A protein surface that mixes acidic side chains with aromatic rings poses a double problem. Its nonpolar patches offer something to bury, but nearby charges and backbone groups need partners if they lose their water. The target here, a SnoaL-like domain-containing protein, presented such a site, spread across loops, strands and part of a helix.

Target sequence: MTRTDLHSDALPSTVRGFLAAGTVHDADTASSFLTADVVVVDQDETFRGRDEVHAFLRDAGSEFEYTTEQTGARRVDDDHWVVTLRLEGTFPGGVAELDYRFTLRAGLIAELVIANHEA

The binder was an antibody Fv, with residues numbered sequentially along each of its heavy and light chains.

Starting design: VH: EVQLVESGGGLVQPGGSLRLSCAASGFSIRFAAIHWVRQAPGKGLEWVASIAHFMSLYSYADSVKGRFTISADTSKNTAYLQMNSLRAEDTAVYYCARAVKHKDENGNSFLIVEYWGQGTLVTVSS VL: DIQMTQSPSSLSASVGDRVTITCRASQSTDNGLAWYQQKPGKAPKLLIYSDDTLQSGVPSRFSGSRSGTDFTLTISSLQPEDFATYYCQQTDRSGILTFGQGTKVEIK

In silico complex, binder last:
Amino acid sequence: MTRTDLHSDALPSTVRGFLAAGTVHDADTASSFLTADVVVVDQDETFRGRDEVHAFLRDAGSEFEYTTEQTGARRVDDDHWVVTLRLEGTFPGGVAELDYRFTLRAGLIAELVIANHEA
Amino acid sequence: EVQLVESGGGLVQPGGSLRLSCAASGFSIRFAAIHWVRQAPGKGLEWVASIAHFMSLYSYADSVKGRFTISADTSKNTAYLQMNSLRAEDTAVYYCARAVKHKDENGNSFLIVEYWGQGTLVTVSS
Amino acid sequence: DIQMTQSPSSLSASVGDRVTITCRASQSTDNGLAWYQQKPGKAPKLLIYSDDTLQSGVPSRFSGSRSGTDFTLTISSLQPEDFATYYCQQTDRSGILTFGQGTKVEIK
């Protein structure tokens, strides 16, 4: 990785707010950044609408202790962003690298795809 | 209440295959760590494999790498251990277990293997 | 990888005796060391985690301690229900579970 450039590829405030809320496991605040018809895809499992996605945000990672570090970010276009997160903690393997692929619609998150980072 | 129930054990010939199931209740396996731990007759406990499904993370003991595959089906709240190319030394009672986060009085968190199933016997014999 | 040596492999004791079981590790982890009790035909039962913290419902005659990488389980006054095999366990930073070889406590 030659550069993690948050200044030149600054994330939309919606994406930043969503990630910040996720770091502290604040599913209510994280949900405020979502469209009503939001879709989250995690490991081939799909969660549709605010209720299912809120439960996912509340429960995912709640049984582990880990730190989260943003190790990359890129803009695909104004409505499509990819953030790479490194998680270190008490789960099998001890380290996970995940890509969060955001699709925005009218400044809100309409789709989030979470998958293992491709090296 | 948290419960884990193993099934699928039995008698199998060397080189054969078997799939063990660990049916969970009282919690969702989607967000938990599930472990398989085995115990050969008269012997101690040996870790076999672990899964954290929501991150697609898997770990295997060296003795089973390439032969065993751990997986989960969240719609059935069940973890699996697919055992291939079985050997006599794989003969054991197989337990599934769940780790739970505990906090101490200083706020430090620990992941402790707390819940265990009853075990299922696998016998690999000619 | 953590290497753990548990001793003794077996011991004989009478009701009322003080029993000490030792686990020596090549390193300790931030997750600490756990102790399990196992009776024949049953799954292991958690007694102690984080070196010295008793699990809920475990009698106070059980205690754990640590000196460096030497860990000790003590039963202050052995009861008839304590005849079992005891295992120490640590989890490394990669999520690998390592168990000691076990200590069988038998009635004298």
């Amino acid at each position: 990785m030659t550069r993690t450039d948050l200044h030149s590829d600054a994330l939309p405030s919606t994406v930043r707010g969503f990630l910040a809320a996720g770091t502290v496991h604040d599913a209510d605040t994280a949900s405020s950044f979502l469209t009503a018809d939001v879709v989250v895809v995690d490991q081939d499992e799909t969660f549709r609408g605010r209720d299912e996605v809120h439960a996912f945000l509340r429960d995912a990672g709640s049984e582990f202790e880990y730190t989260t570090e943003q190790t990359g970010a890129r803009r695909v276009d104004d409505d499509h962003w990819v953030v790479t997160l490194r998680l270190e903690g008490t789960f099998p393997g001890g380290v996970a690298e995940l890509d969060y692929r955001f699709t925005l619609r009218a400044g809100l998150i309409a789709e989030l795809v979470i998958a293992n980072h491709e090296a | 209440e948290v419960q884990l129930v193993e099934s699928g054990g039995g008698l199998v010939q060397p080189g054969g295959s078997l799939r063990l199931s660990c049916a969970a209740s009282g919690f969702s396996i989607r967000f938990a760590a599930i472990h398989w731990v085995r115990q050969a007759p008269g012997k101690g406990l040996e870790w076999v494999a672990s899964i954290a499904h929501f991150m697609s993370l898997y770990s295997y003991a060296d003795s089973v790498k390439g032969r065993f595959t751990i997986s989960a089906d969240t719609s059935k709240n069940t973890a699996y251990l697919q055992m291939n190319s079985l050997r006599a030394e794989d003969t054991a009672v197989y337990y599934c277990a769940r780790a739970v986060k505990h906090k101490d009085e200083n706020g430090n968190s620990f992941l402790i293997v707390e819940y265990w199933g009853q075990g299922t016997l696998v016998t690999v014999s000619s | 990888d953590i290497q753990m040596t548990q001793s003794p492999s077996s011991l004989s004791a009478s009701v009322g005796d003080r029993v000490t079981i030792t686990c020596r590790a090549s390193q300790s982890t931030d997750n600490g060391l756990a102790w399990y009790q196992q009776k024949p035909g049953k799954a292991p039962k958690l007694l102690i985690y984080s070196d010295d913290t008793l699990q809920s419902g475990v009698p106070s005659r059980f205690s754990g301690s640590r000196s460096g990488t030497d860990f000790t389980l003590t039963i202050s006054s052995l009861q008839p229900e304590d005849f079992a095999t005891y295992y120490c366990q640590q989890t490394d930073r990669s999520g690998i579970l390592t168990f000691g070889q076990g200590t069988k406590v038998e009635i004298k």

Each variant was built on the best design so far, the current lead, and compared with it. All structures and changes in binding were computed, not measured.

### Heavy 54 and 57

Carrying heavy F54Q+L57V, the binder formed a predicted interaction that matched that of the starting design. In CDR-H2, F54 had lain against target A60, G61 and F64. Glutamine kept A60 and hydrogen-bonded to the G61 backbone, while V57 retained target F91 and A96 and added P92. New contacts may have offset the lost ring. Neither mutation was kept.

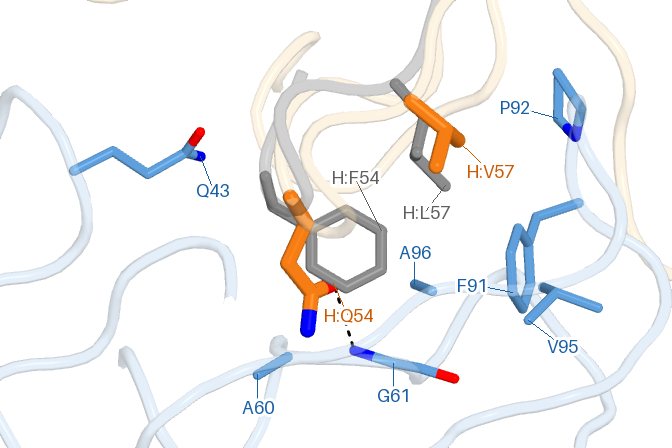
Heavy F54Q+L57V near target A60, G61, F91 and A96, with old side chains gray, new ones orange and target residues blue. Each close-up shows one of several predicted models, with close polar atoms joined by dashes; some don't hold up in repeat predictions, and the text doesn't count them.

### Heavy 31 and light 94

The binder bearing heavy F31L and light S94G was predicted to engage the target less tightly than the current lead. In CDR-H1, leucine still reached target F56, D59 and A60, and light G94 preserved the backbone hydrogen bond to target G93. These unchanged contacts did not explain the loss, although a missing ring or a more flexible CDR-L3 could have contributed.

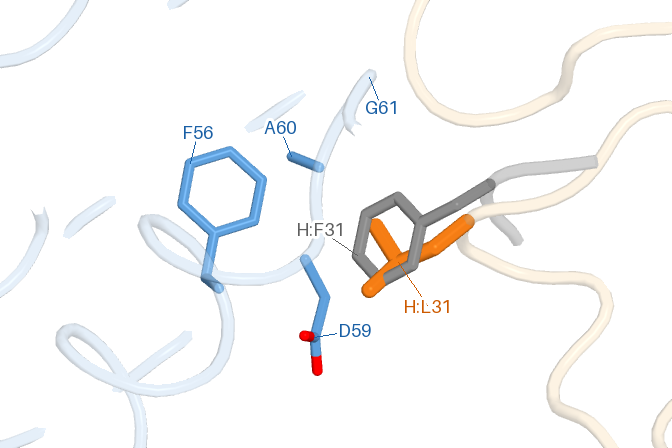
Heavy F31L beside target F56, D59 and A60.

### Heavy 52

With heavy A52V, the binder was expected to bind more readily. Alanine in this CDR-H2 position had touched target P92. Valine bridged P92 and F64, and heavy H35 also came against P92. The added methyl groups probably filled space between the nonpolar faces of two target loops. This variant became the current lead.

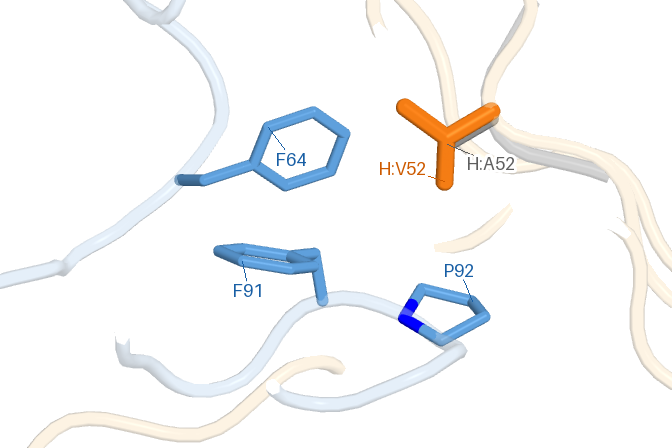
Heavy A52V with target F64, F91 and P92.

### Heavy 31 and 111

The computed outcome for heavy F31Y+L111N was no real change from the current lead. Tyrosine met the same target residues as phenylalanine. In CDR-H3, asparagine kept leucine's contacts with target F64 and T90 and added a hydrogen bond to the E63 backbone. Elsewhere, packing on target P92 and Q43 diminished, perhaps cancelling any benefit. The pair was set aside.

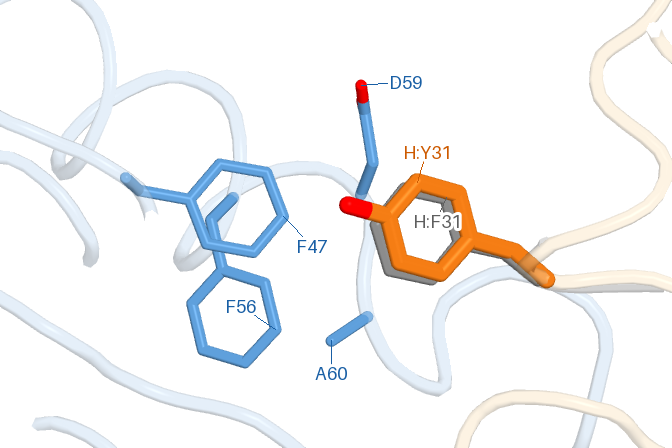
Heavy F31Y with target F47, F56, D59 and A60.

### Heavy 54 and 110

In silico, the affinity of heavy F54T+F110N declined relative to the current lead. Threonine gave up packing on target A60, G61 and F64 for a hydrogen bond to D42, plausibly a poor exchange. Heavy 110 had no steady target contact in either form, but an effect on the shape of CDR-H3 could not be excluded.

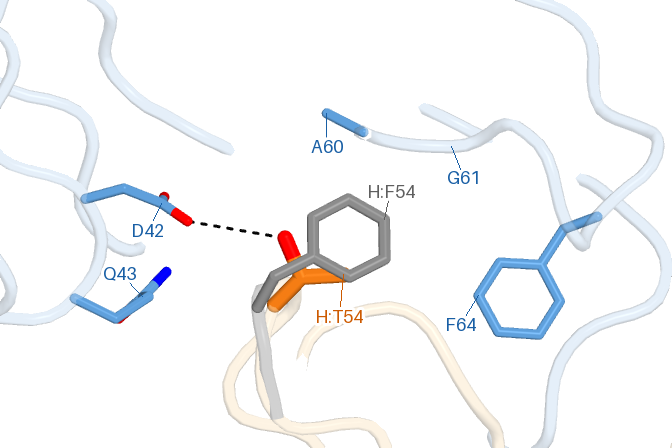
Heavy F54T among target D42, A60, G61 and F64.

### Light 95

Light G95R was judged neutral for predicted binding. Glycine in CDR-L3 had only grazed the target, whereas arginine lay along target T90, F91, P92 and G94 and hydrogen-bonded to the G89 backbone. Immobilizing and partly desolvating a long, charged side chain may have cost as much as these contacts returned. Glycine stayed.

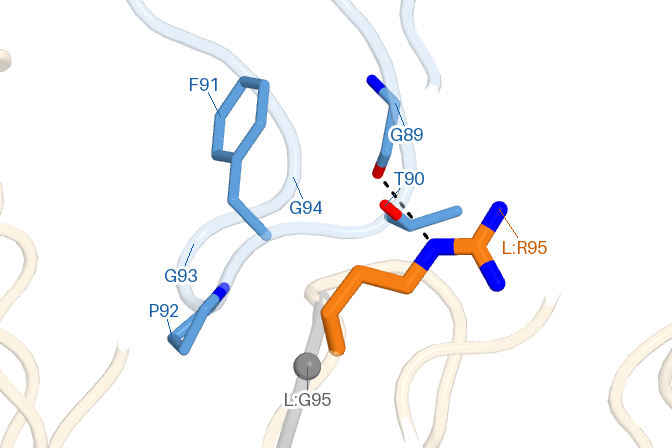
Light G95R beside the target loop from G89 to G94.

### Heavy 31 and 33

Carrying heavy F31Y+A33V, the binder formed a weaker modelled interaction than the current lead. Both CDR-H1 positions kept their partners, target F64 and P92 in the case of position 33. However, heavy H35 lost P92 and heavy L111 lost F64, while heavy M55 gained F64. A second valine beside V52 may have crowded this patch, though its effect was not isolated.

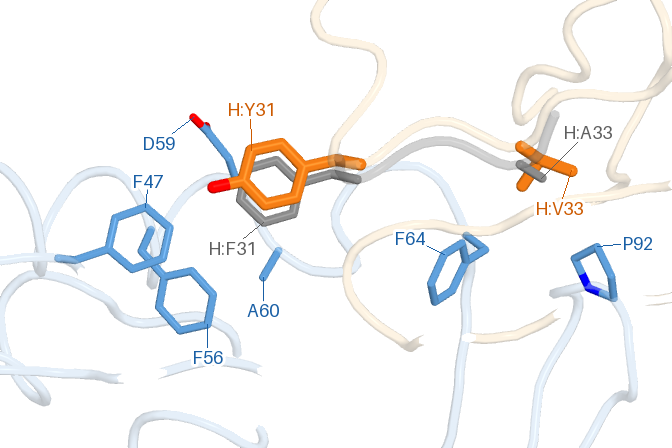
Heavy F31Y+A33V with target F56, D59, A60, F64 and P92.

### Heavy 31

The binder bearing heavy F31V was predicted to engage the target far less tightly than the current lead. Valine still touched target D59 and A60 but no longer reached F56 in the helix. This single mutation suggested that nonpolar character was not enough here, and that the side chain needed the length to meet the target's ring.

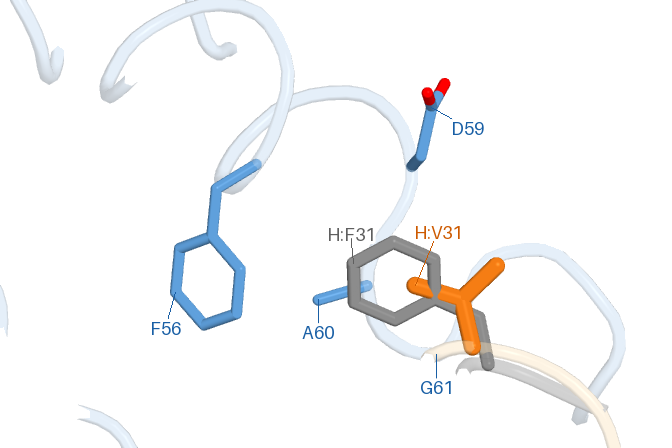
Heavy F31V near target F56, D59 and A60.

### Heavy 55

With heavy M55E, the binder was expected to bind far less readily. Methionine in CDR-H2 had rested on target F91 and A96, its backbone hydrogen-bonded to N116. The variant yielded no reliable bound structure, so its contacts were unknown. A carboxylate would probably be costly to bury in this nonpolar spot on an already acidic surface.

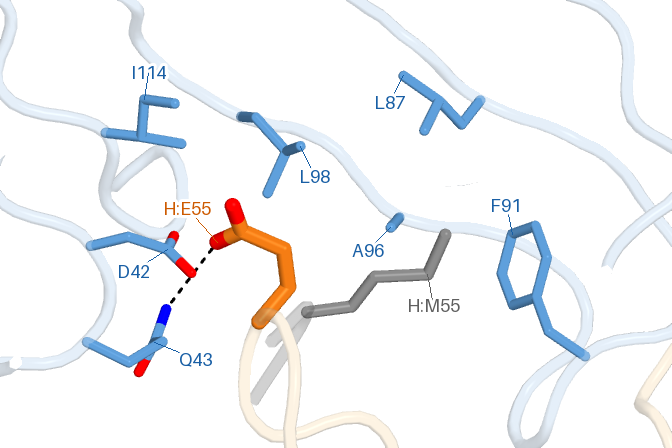
Heavy M55E with target L87, F91, A96 and L98.

### Heavy 30 and 50

The computed outcome for heavy R30L+S50G was a loss against the current lead. In CDR-H1, arginine had both formed a salt bridge with target E45 and lain against F47; leucine kept only F47. In CDR-H2, glycine all but lost serine's contact with target P92. Either the missing charge pair or the thinner packing could have been responsible.

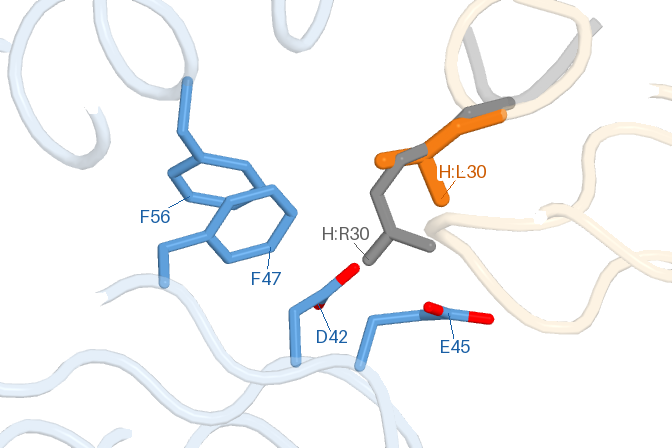
Heavy R30L beside target E45 and F47.

### Heavy 98

In silico, the affinity of heavy R98Q fell below that of the current lead. Arginine at the base of CDR-H3 had formed a salt bridge with target E63, whereas the shorter, uncharged glutamine made no lasting contact. With no accompanying mutation, the result pointed to that ion pair as a real contributor.

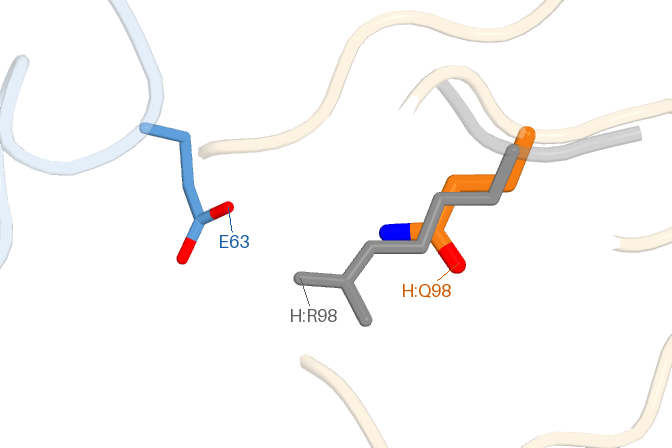
Heavy R98Q and target E63.

### Heavy 31 and 56

Heavy F31Y+S56G was judged a large gain for predicted binding and became the current lead. Tyrosine again met target F56, D59 and A60. Glycine shed serine's hydrogen bond and packing with target Q43 but kept the backbone bond to N116, and neighbouring heavy M55 now reached target Y66. Glycine may have let CDR-H2 settle more favorably. F31Y had brought no gain in its earlier pairings, which hinted at S56G, but neither was tested alone.

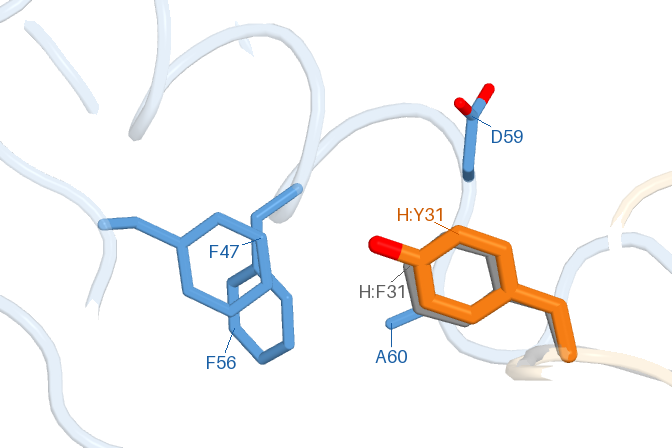
Heavy F31Y against target F56, D59 and A60.

### Heavy 111

Carrying heavy L111Q, the binder formed a predicted interaction about as strong as that of the current lead. Glutamine retained leucine's packing on target F64 and, like asparagine earlier, hydrogen-bonded to the E63 backbone. The bond probably did little more than repay the removal of water from the amide. Leucine was retained.

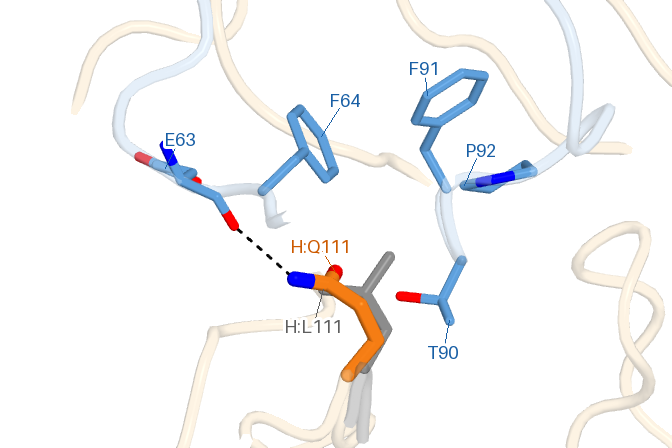
Heavy L111Q beside target E63 and F64.

### Heavy 101 and 103

The binder bearing heavy K101R+K103Y was modelled to engage the target as tightly as the current lead. Both CDR-H3 lysines had formed salt bridges with target E65. Arginine preserved its bridge and traded packing on target F64 for a hydrogen bond to the S62 backbone, while tyrosine made no steady contact. One cationic partner for E65 may have sufficed. The lead was unchanged.

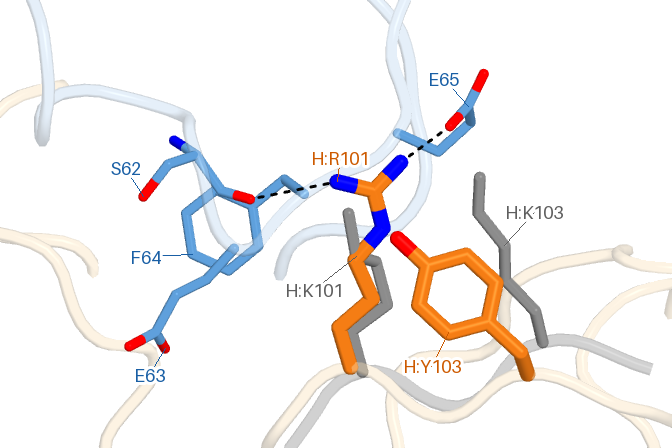
Heavy K101R+K103Y with target S62, E63, F64 and E65.

### Heavy 55 and 109

With heavy M55I+S109R, the binder was expected to bind less readily. Isoleucine held target F91 and A96 but lost Y66, which the longer, unbranched methionine had reached. In CDR-H3, arginine lay against target E65 as serine had, without forming a salt bridge. Shorter reach at position 55 was a plausible cause, though the arginine may have shared the blame.

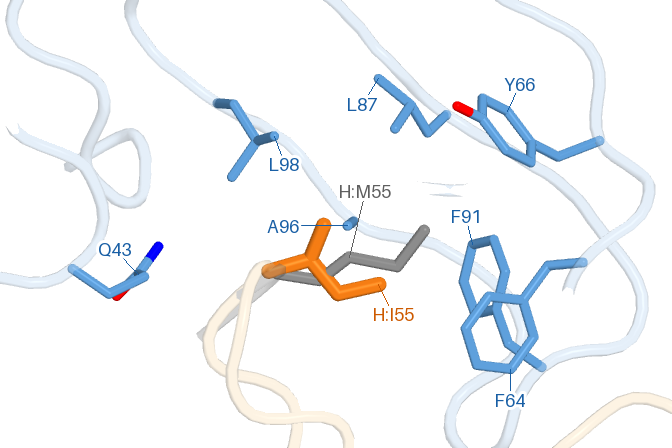
Heavy M55I among target Y66, F91 and A96.

### Heavy 54 and light 96

The computed outcome for heavy F54V with light I96L was a gain, and the pair entered the current lead. Valine kept target A60 and relinquished G61 and F64, while heavy M55 came against F64. In CDR-L3, leucine reached target P92, where isoleucine had made no steady contact, and light S94 added a backbone hydrogen bond to target G94. Repacking around F64 and a closer hold on the P92 loop may both have helped.

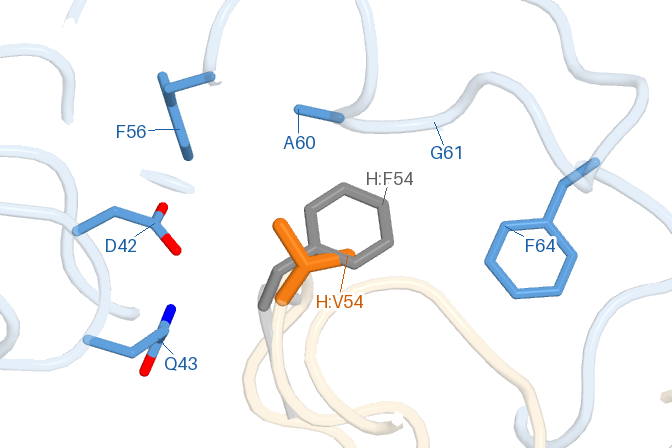
Heavy F54V with target A60, G61 and F64.

### Heavy 53

In silico, the affinity of heavy H53S was on par with the current lead. Histidine in CDR-H2 had only brushed target Q43 and E45, and serine brushed Q43 alone. Heavy L57 lost contact with target V95 at no evident cost. Position 53 appeared peripheral, and histidine stayed.

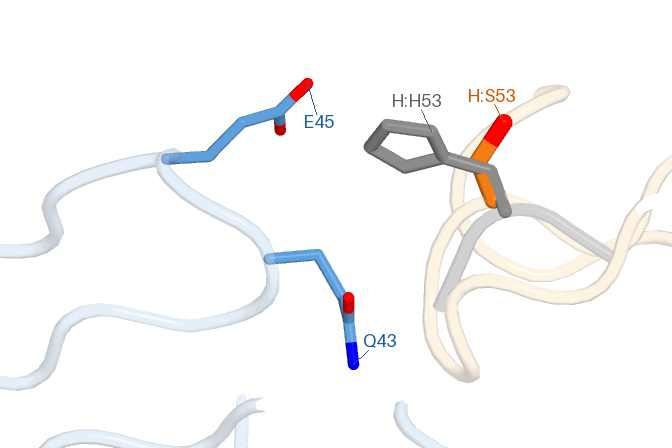
Heavy H53S near target Q43 and E45.

### What the site favored

The best design carried heavy F31Y+A52V+F54V+S56G and light I96L. Its predicted binding was far better than that of the starting design, and its interface was modelled with confidence.

Final design: VH: EVQLVESGGGLVQPGGSLRLSCAASGFSIRYAAIHWVRQAPGKGLEWVASIVHVMGLYSYADSVKGRFTISADTSKNTAYLQMNSLRAEDTAVYYCARAVKHKDENGNSFLIVEYWGQGTLVTVSS VL: DIQMTQSPSSLSASVGDRVTITCRASQSTDNGLAWYQQKPGKAPKLLIYSDDTLQSGVPSRFSGSRSGTDFTLTISSLQPEDFATYYCQQTDRSGLLTFGQGTKVEIK

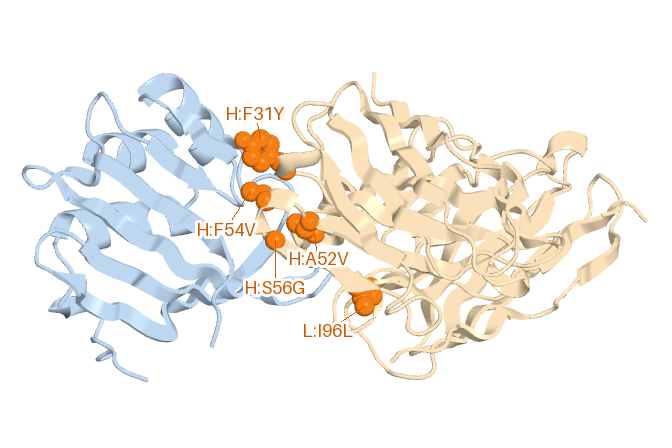
The final complex, with the target pale blue, the binder pale orange and side chains that differ from the start as orange spheres.

The predictions favored close nonpolar packing around target F64, F91 and P92. Valine at heavy 52 was the one gain traced to a single mutation, and it sat best in designs that kept alanine at heavy 33. Heavy 55 suited a long, flexible, uncharged side chain, and heavy 31 an aromatic ring that reached target F56. Glycine at heavy 56, valine at heavy 54 and leucine at light 96 were favored too, though each only as part of a pair.

Around this core, the predictions favored cations facing the target's glutamates: arginine at heavy 98 for E63, probably arginine at heavy 30 for E45, and lysine or arginine at heavy 101 for E65. They argued against an acid at heavy 55, a short side chain at heavy 31 and loss of the E63 salt bridge. Extra side-chain hydrogen bonds, as at heavy 111 and light 95, brought no predicted advantage.